The target is a phage integrase central domain-containing protein from Orientia tsutsugamushi.

Target sequence: MRNRIKERERKANDITFKELCYKYIEEYAKIYTINWQKDAARIYNYGKLLFLKKIREIKRNDIEQIFNDISQDGKYATANQFLVTLSSIFNKAIKWELIDRNPTLRIDINTKCKQEKDV

Starting nanobody, numbered sequentially along the chain: QVQLQESGGGLVQAGGSLRLSCAASGNISSINITGWYRQAPGKERELVASITSKDDTYYADSVKGRFTISRDNAKNTVYLQMNSLKPEDTAVYYCAASTDEFAFFGRLDEKDVDYWGQGTQVTVSS

Here is the predicted structure of the unmutated complex.
């Protein structure tokens, strides 16, 4: 009984990435930033593949694959901005006690340096 | 169950205007976003404009500044005012609605659409 109640409460707090992004825009970006529409567009354009995933199931590799795909299209600034936006979202999720760790940590954001090195 | 009925389509000369209406009936309290898709022959259906229950709007780049979406809650109707029409606006326009609680600020993915209208033809002659 007691363990099943705690498990149900834990599962009830395990929200999808889409739900987290919605909360981030409504409760943070709209209030404290002037460019929340750019965040919303960036999330939709590049992050919707993650929308149905539970946020606790999102791994670094899931995000890194999207980052690398944007970078391979030559959109290095966009890739960096996407990673910064996701990092901000997951840091708010930690503050809101929805997850314990930010899955964007240790993803290399120096795409331009890597491209110049590969030439 | 929700039914969507479009009206206001037709033939208009380039530079002209039309106003599309989408009247919703049934269990409409569950609808959180309503929008307009269009499909020209042989082309993919594309989102043109949408509006949420919180009045967040979205417009495709191809229609920004020319089209305006609005809603009238008393009539359970969403309107698309189409000004400065061009021949490339010629398509069947579909009303689309979703019950998604987290309608992403006017972004409505086609796979998330729960209800479709029958479509109304808009033809813009040169």
């Amino acid at each position: 009984m007691r363990n099943r109640i705690k498990e149900r409460e834990r599962k009830a707090n395990d929200i999808t990435f889409k739900e987290l992004c919605y909360k981030y825009i409504e409760e943070y970006a709209k209030i404290y930033t002037i460019n929340w529409q750019k965040d919303a567009a960036r999330i939709y354009n590049y992050g919707k593949l993650l929308f149905l995933k539970k946020i606790r199931e999102i791994k670094r590799n899931d995000i890194e694959q999207i980052f690398n795909d944007i970078s391979q299209d030559g959109k290095y600034a966009t890739a960096n901005q996407f990673l910064v936006t996701l990092s901000s979202i997951f840091n708010k999720a930690i503050k809101w006690e929805l997850i314990d760790r930010n899955p964007t940590l240790r993803i290399d954001i120096n795409t331009k340096c890597k491209q110049e090195k590969d030439v | 169950q929700v039914q969507l009925q479009e009206s206001g389509g037709g033939l208009v000369q380039a530079g002209g205007s039309l106003r599309l209406s989408c009247a919703a009936s049934g269990n409409i309290s569950s609808i959180n976003i309503t929008g307009w898709y269009r499909q020209a022959p042989g082309k993919e259906r594309e989102l043109v404009a949408s509006i949420t229950s919180k009045d967040d709007t979205y417009y495709a780049d191809s229609v920004k500044g020319r089209f305006t979406i609005s809603r009238d809650n008393a009539k359970n109707t969403v309107y698309l005012q189409m000004n400065s029409l061009k021949p490339e606006d010629t398509a069947v326009y579909y009303c689309a609605a979703s019950t998604d609680e987290f309608a992403f600020f006017g972004r409505l993915d086609e796979k998330d659409v729960d209800y479709w209208g029958q479509g109304t033809q808009v033809t813009v002659s040169s």

All structures and binding outcomes here were predicted by computer, and none was measured.

On a first look, E101R/F102L seemed to help predicted binding, and it became the incumbent. Both mutations lay in CDR3. Neither glutamate nor arginine at 101 held a steady contact with the target. F102 had rested against target E19 and Y22, and leucine kept these while also reaching K18. Elsewhere, binder D112 lost its salt bridge to target K18. This design alone could not show which mutation mattered.

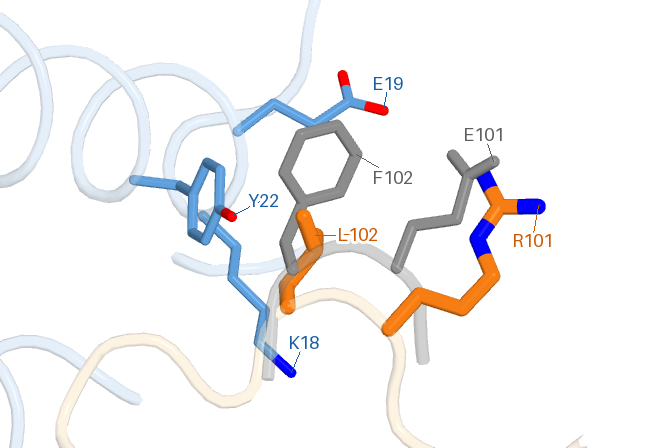
E101R/F102L is shown with target K18, E19 and Y22, with old side chains in gray, new ones in orange and target residues in blue. These views use one predicted model apiece and draw its polar contacts as dashes; the text follows the consensus of the predictions, so the two can differ.

The R107V design gave a large loss in predicted affinity. This CDR3 arginine had lain against target Y44, and with valine the model could not place the binder reliably. A short, branched side chain probably lacked the reach and polarity that suited arginine to this spot.

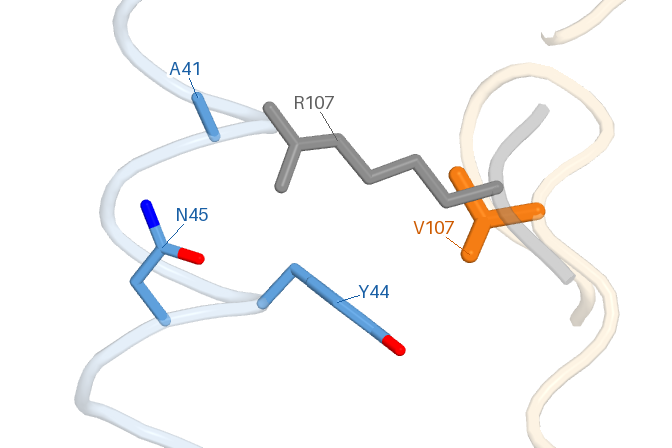
R107V is shown with target A41, Y44 and N45.

Next came L102F, whose modelled binding was on par with the incumbent's. The restored phenylalanine touched target E19 and Y22 but not K18. Since this design amounted to E101R alone, the earlier gain probably came from the arginine, despite its lack of a steady contact. Leucine stayed.

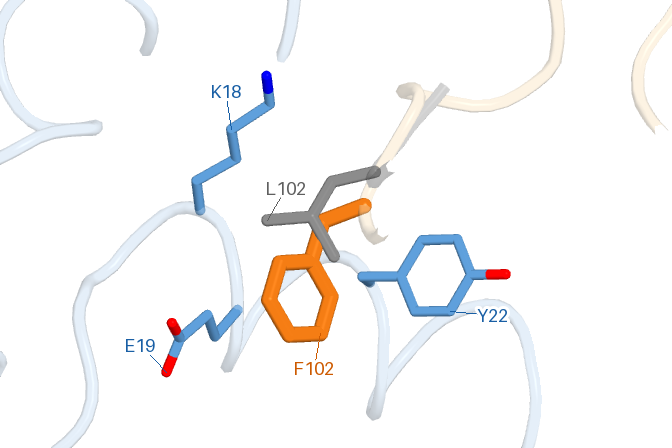
L102F is shown with target K18, E19 and Y22.

For F105Y, the computed call was an improvement, and the tyrosine was carried forward. In the incumbent, this CDR3 phenylalanine had touched only target A40. Tyrosine spread across A40, A41 and Y44, and the neighboring binder residue F104 gained contact with target I25. Small alanines leave room for a flat ring, and the hydroxyl may have favored a better seating, though no hydrogen bond from it was seen.

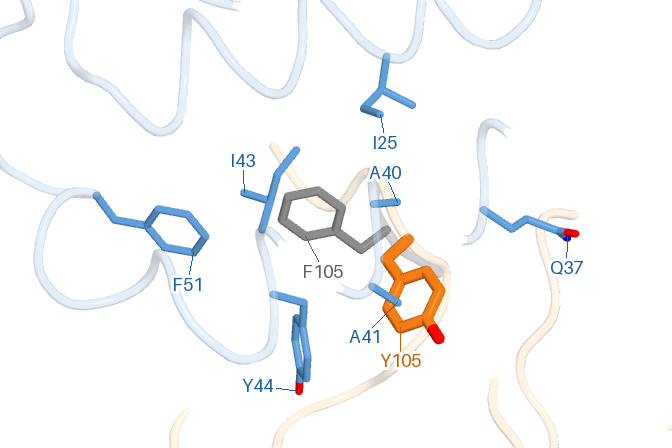
F105Y is shown with target I25, Q37, A40, A41, I43, Y44 and F51.

The binder bearing L102F, now alongside Y105, was predicted to perform like the incumbent. Phenylalanine covered target K18, E19 and Y22 just as leucine had, and binder D112 regained its salt bridge to K18 without evident benefit. Either hydrophobic side chain apparently served here, and leucine again stayed.

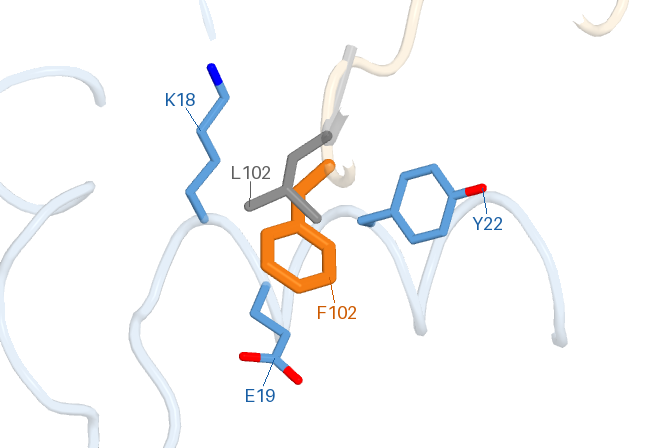
L102F in the Y105 background is shown with target K18, E19 and Y22.

D109P appeared to hurt modelled binding. The CDR3 aspartate had formed a salt bridge with target K48 and leaned on Y44, to which it also made a backbone hydrogen bond. Proline only grazed Y44. It has neither a charge nor a backbone NH, and it constrains the loop, any of which could explain the loss.

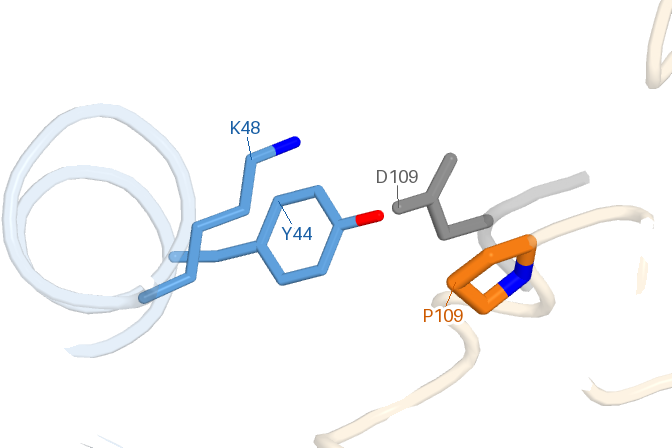
D109P is shown with target Y44 and K48.

The Y105M design brought a steep fall in predicted affinity. Methionine kept target A40 but turned toward W36 and Q37, giving up the tyrosine's contacts with A41 and Y44. This suggested that a flexible hydrophobic chain could not replace a broad ring on that stretch of helix.

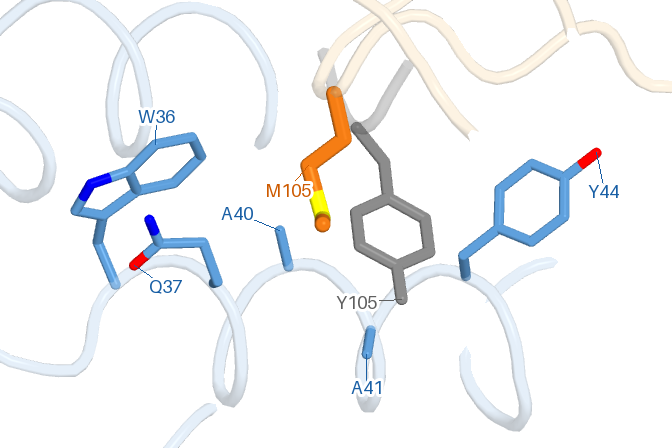
Y105M is shown with target W36, Q37, A40, A41 and Y44.

With Y105F/D109V, computed binding was far weaker than the incumbent's, and no dependable pose emerged. The pair removed the hydroxyl from the ring lying on target A40, A41 and Y44, along with the charge that met K48. Phenylalanine at 105 had already fared worse than tyrosine, but valine at 109 was never tried alone, so the blame could not be divided.

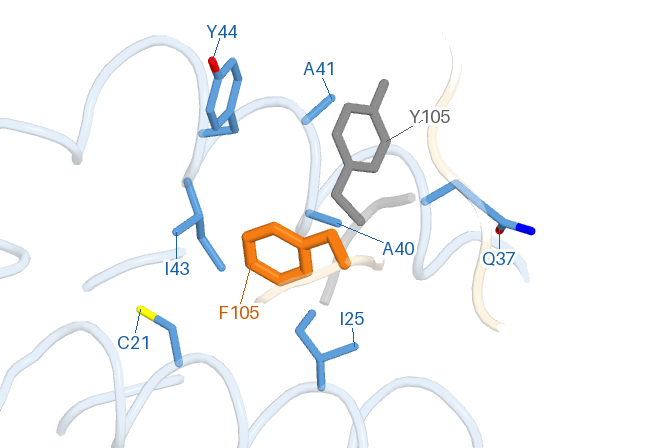
The Y105F mutation of this pair is shown with target C21, I25, Q37, A40, A41, I43 and Y44.

The predicted verdict on F104M was much worse. F104, in CDR3, had nestled among target C21, Y22, I25, A40, I43 and F51, a largely hydrophobic pocket between helices. Methionine yielded no reliable complex, which suggested that the pocket needed the bulk and rigidity of a ring as well as a nonpolar side chain.

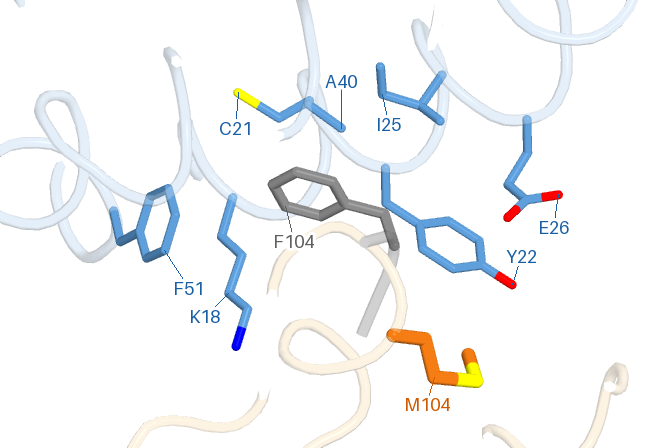
F104M, laid onto the earlier design's pose, is shown with target K18, C21, Y22, I25, E26, A40 and F51.

The binder carrying D100W fell far short of the incumbent in the prediction. The aspartate, also in CDR3, had paired with target K18, and with tryptophan the binder's placement became uncertain. Losing the salt bridge and adding a bulky ring were both plausible causes.

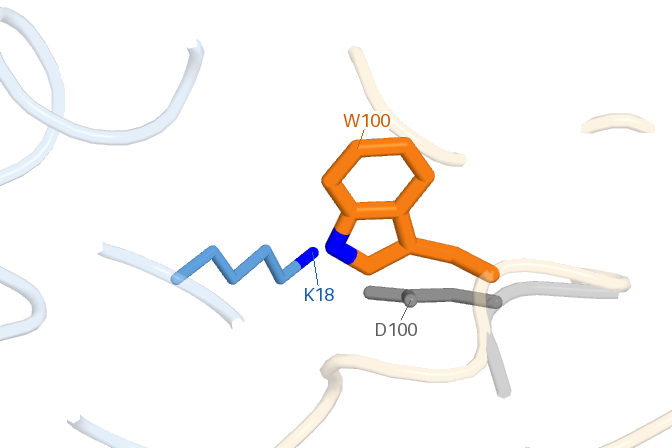
D100W, laid onto the earlier design's pose, is shown with target K18.

F104R looked very damaging to predicted binding. The phenylalanine's contacts in the pocket around target I25, I43 and F51 gave way to no trustworthy pose. Arginine, like methionine, lacked the aromatic ring, and burying its charge there would probably have been costly too.

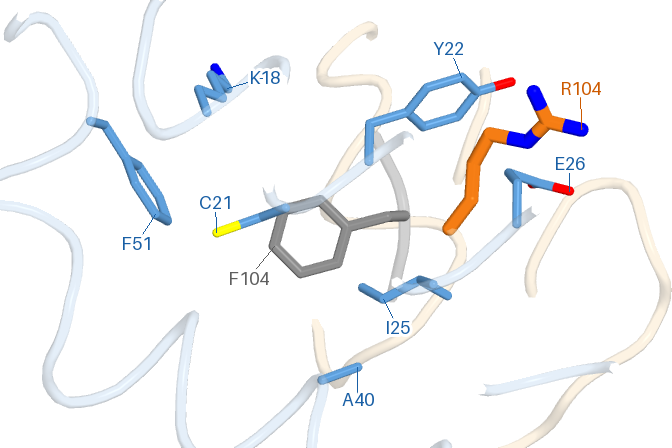
F104R is shown with target K18, C21, Y22, I25, E26, A40 and F51.

The F104V/L108M design showed a large drop in computed affinity, and the model again failed to settle on a complex. Valine was probably too small for the pocket that F104 had filled, whereas L108, further along CDR3, had only brushed target Y44. The other results at 104 made valine the likelier culprit, but neither mutation was isolated.

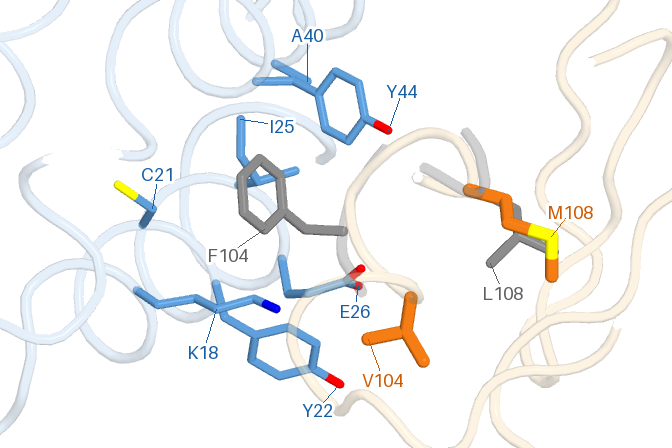
F104V/L108M, laid onto the earlier design's pose, is shown with target K18, C21, Y22, I25, E26, A40 and Y44.

For N32K, predicted binding was stronger than the incumbent's, and the lysine was kept. This CDR1 position had no steady contact with the target before or after the mutation, so the contacts did not explain the gain.

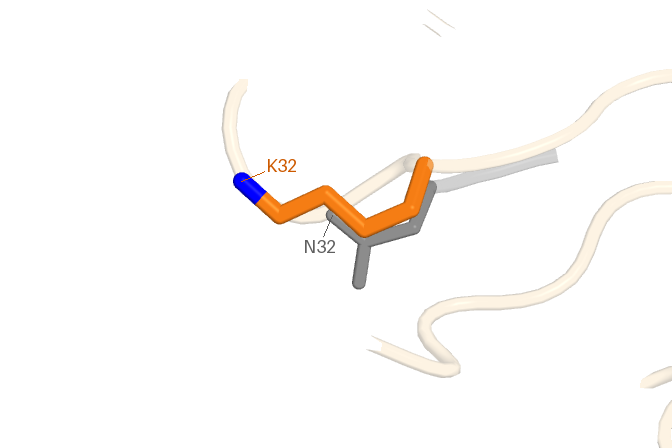
N32K is shown with no target residue close enough to be drawn.

On R107W, the modelled call was far worse. Arginine had lain against target Y44, while tryptophan covered A40, A41 and Y44, the patch that binder Y105 used in the incumbent. The extra contact did not pay, perhaps because the two rings competed. Taken with valine, this suggested that 107 preferred a long, polar side chain.

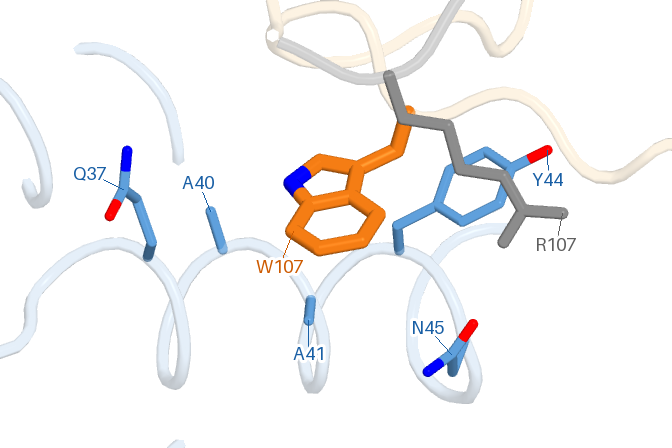
R107W is shown with target Q37, A40, A41, Y44 and N45.

The binder bearing K111S was predicted to outperform the incumbent by a wide margin, and it took its place. This CDR3 lysine had made no steady contact, and serine only skimmed target K48. Binder F104 gained a backbone hydrogen bond to target Y44, while binder R107 and D109 stopped resting against that tyrosine. Removing a positive charge near K48 may have eased repulsion and let the loop settle differently.

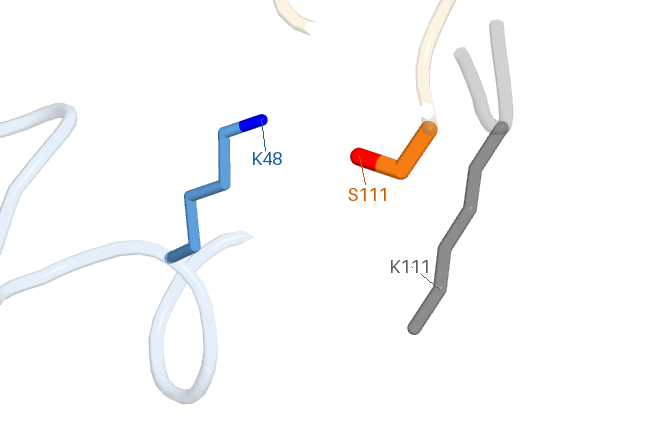
K111S is shown with target K48.

R101L appeared to weaken predicted binding sharply. Both side chains only grazed target Y22, but the interface shifted around them. Binder Y105 picked up target I25 and W36 and a hydrogen bond to E26. Meanwhile, binder K54 lost its salt bridge to E26, binder D56 lost contact with W36, and binder F104 lost I25. Since arginine had now fared better than both glutamate and leucine, it may have helped indirectly, through its charge or by shaping the loop.

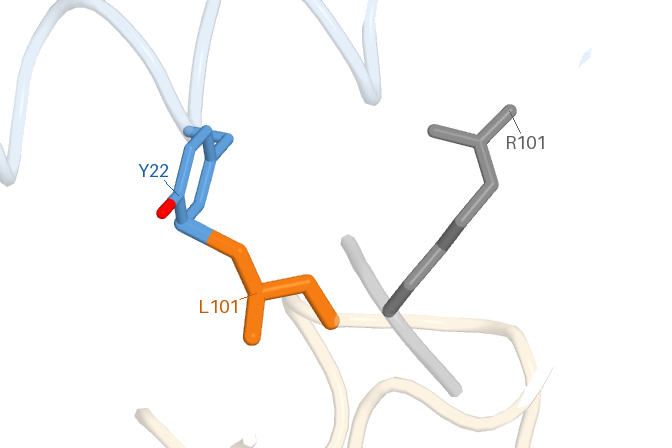
R101L is shown with target Y22.

The Y105D design suffered a large loss of predicted affinity. Aspartate still touched target A40 and Y44 but not A41. Binder F104 lost its backbone hydrogen bond to Y44, binder D56 left target W36, and binder D112 switched its salt bridge from target K48 to K18. A small, charged group was probably a poor cover for this mostly nonpolar patch.

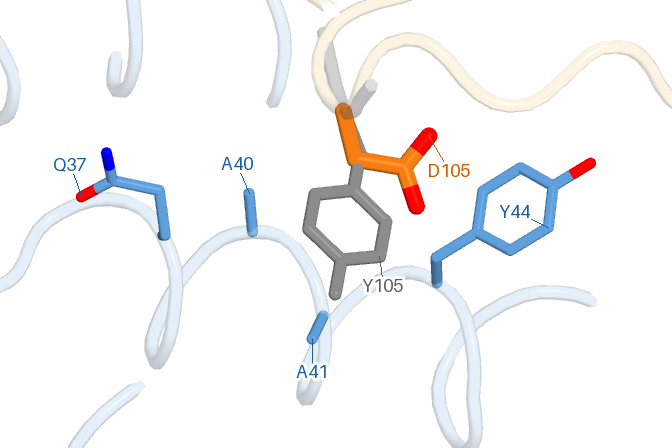
Y105D is shown with target Q37, A40, A41 and Y44.

The best design overall carried N32K/E101R/F102L/F105Y/K111S. It was predicted to bind far better than the starting nanobody, with a confidently modelled interface.

Final sequence: QVQLQESGGGLVQAGGSLRLSCAASGNISSIKITGWYRQAPGKERELVASITSKDDTYYADSVKGRFTISRDNAKNTVYLQMNSLKPEDTAVYYCAASTDRLAFYGRLDESDVDYWGQGTQVTVSS

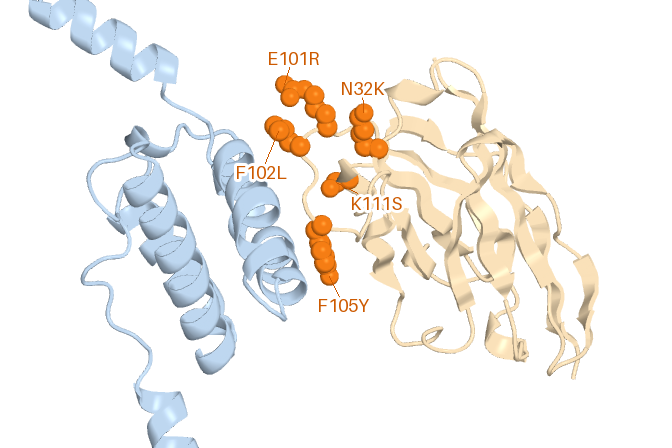
The whole final complex is shown with the target in pale blue, the binder in pale orange and the side chains that differ from the start as orange spheres.

For this target, the predictions favored an aromatic core in CDR3. Binder F104 filled the pocket formed by target C21, Y22, I25, A40, I43, Y44 and F51, and its backbone hydrogen-bonded to Y44. Binder Y105 covered target A40, A41 and Y44, where tyrosine did better than phenylalanine, methionine or aspartate. At binder position 102, either leucine or phenylalanine served against target K18, E19 and Y22.

Around that core, the predictions favored complementary polar side chains. Binder D100 paired with target K18, binder D109 and D112 with K48, and binder R107 hydrogen-bonded to N45. In CDR2, K54 met target Y22 and E26, and D56 met K30 and W36, though neither binder position was varied. Arginine at 101, lysine at 32 and serine at 111 were also preferred, despite little or no direct contact.

The predictions argued against non-aromatic side chains at binder positions 104 and 105, hydrophobic replacements for D100, R101 or R107, proline at 109, and lysine at 111 near target K48.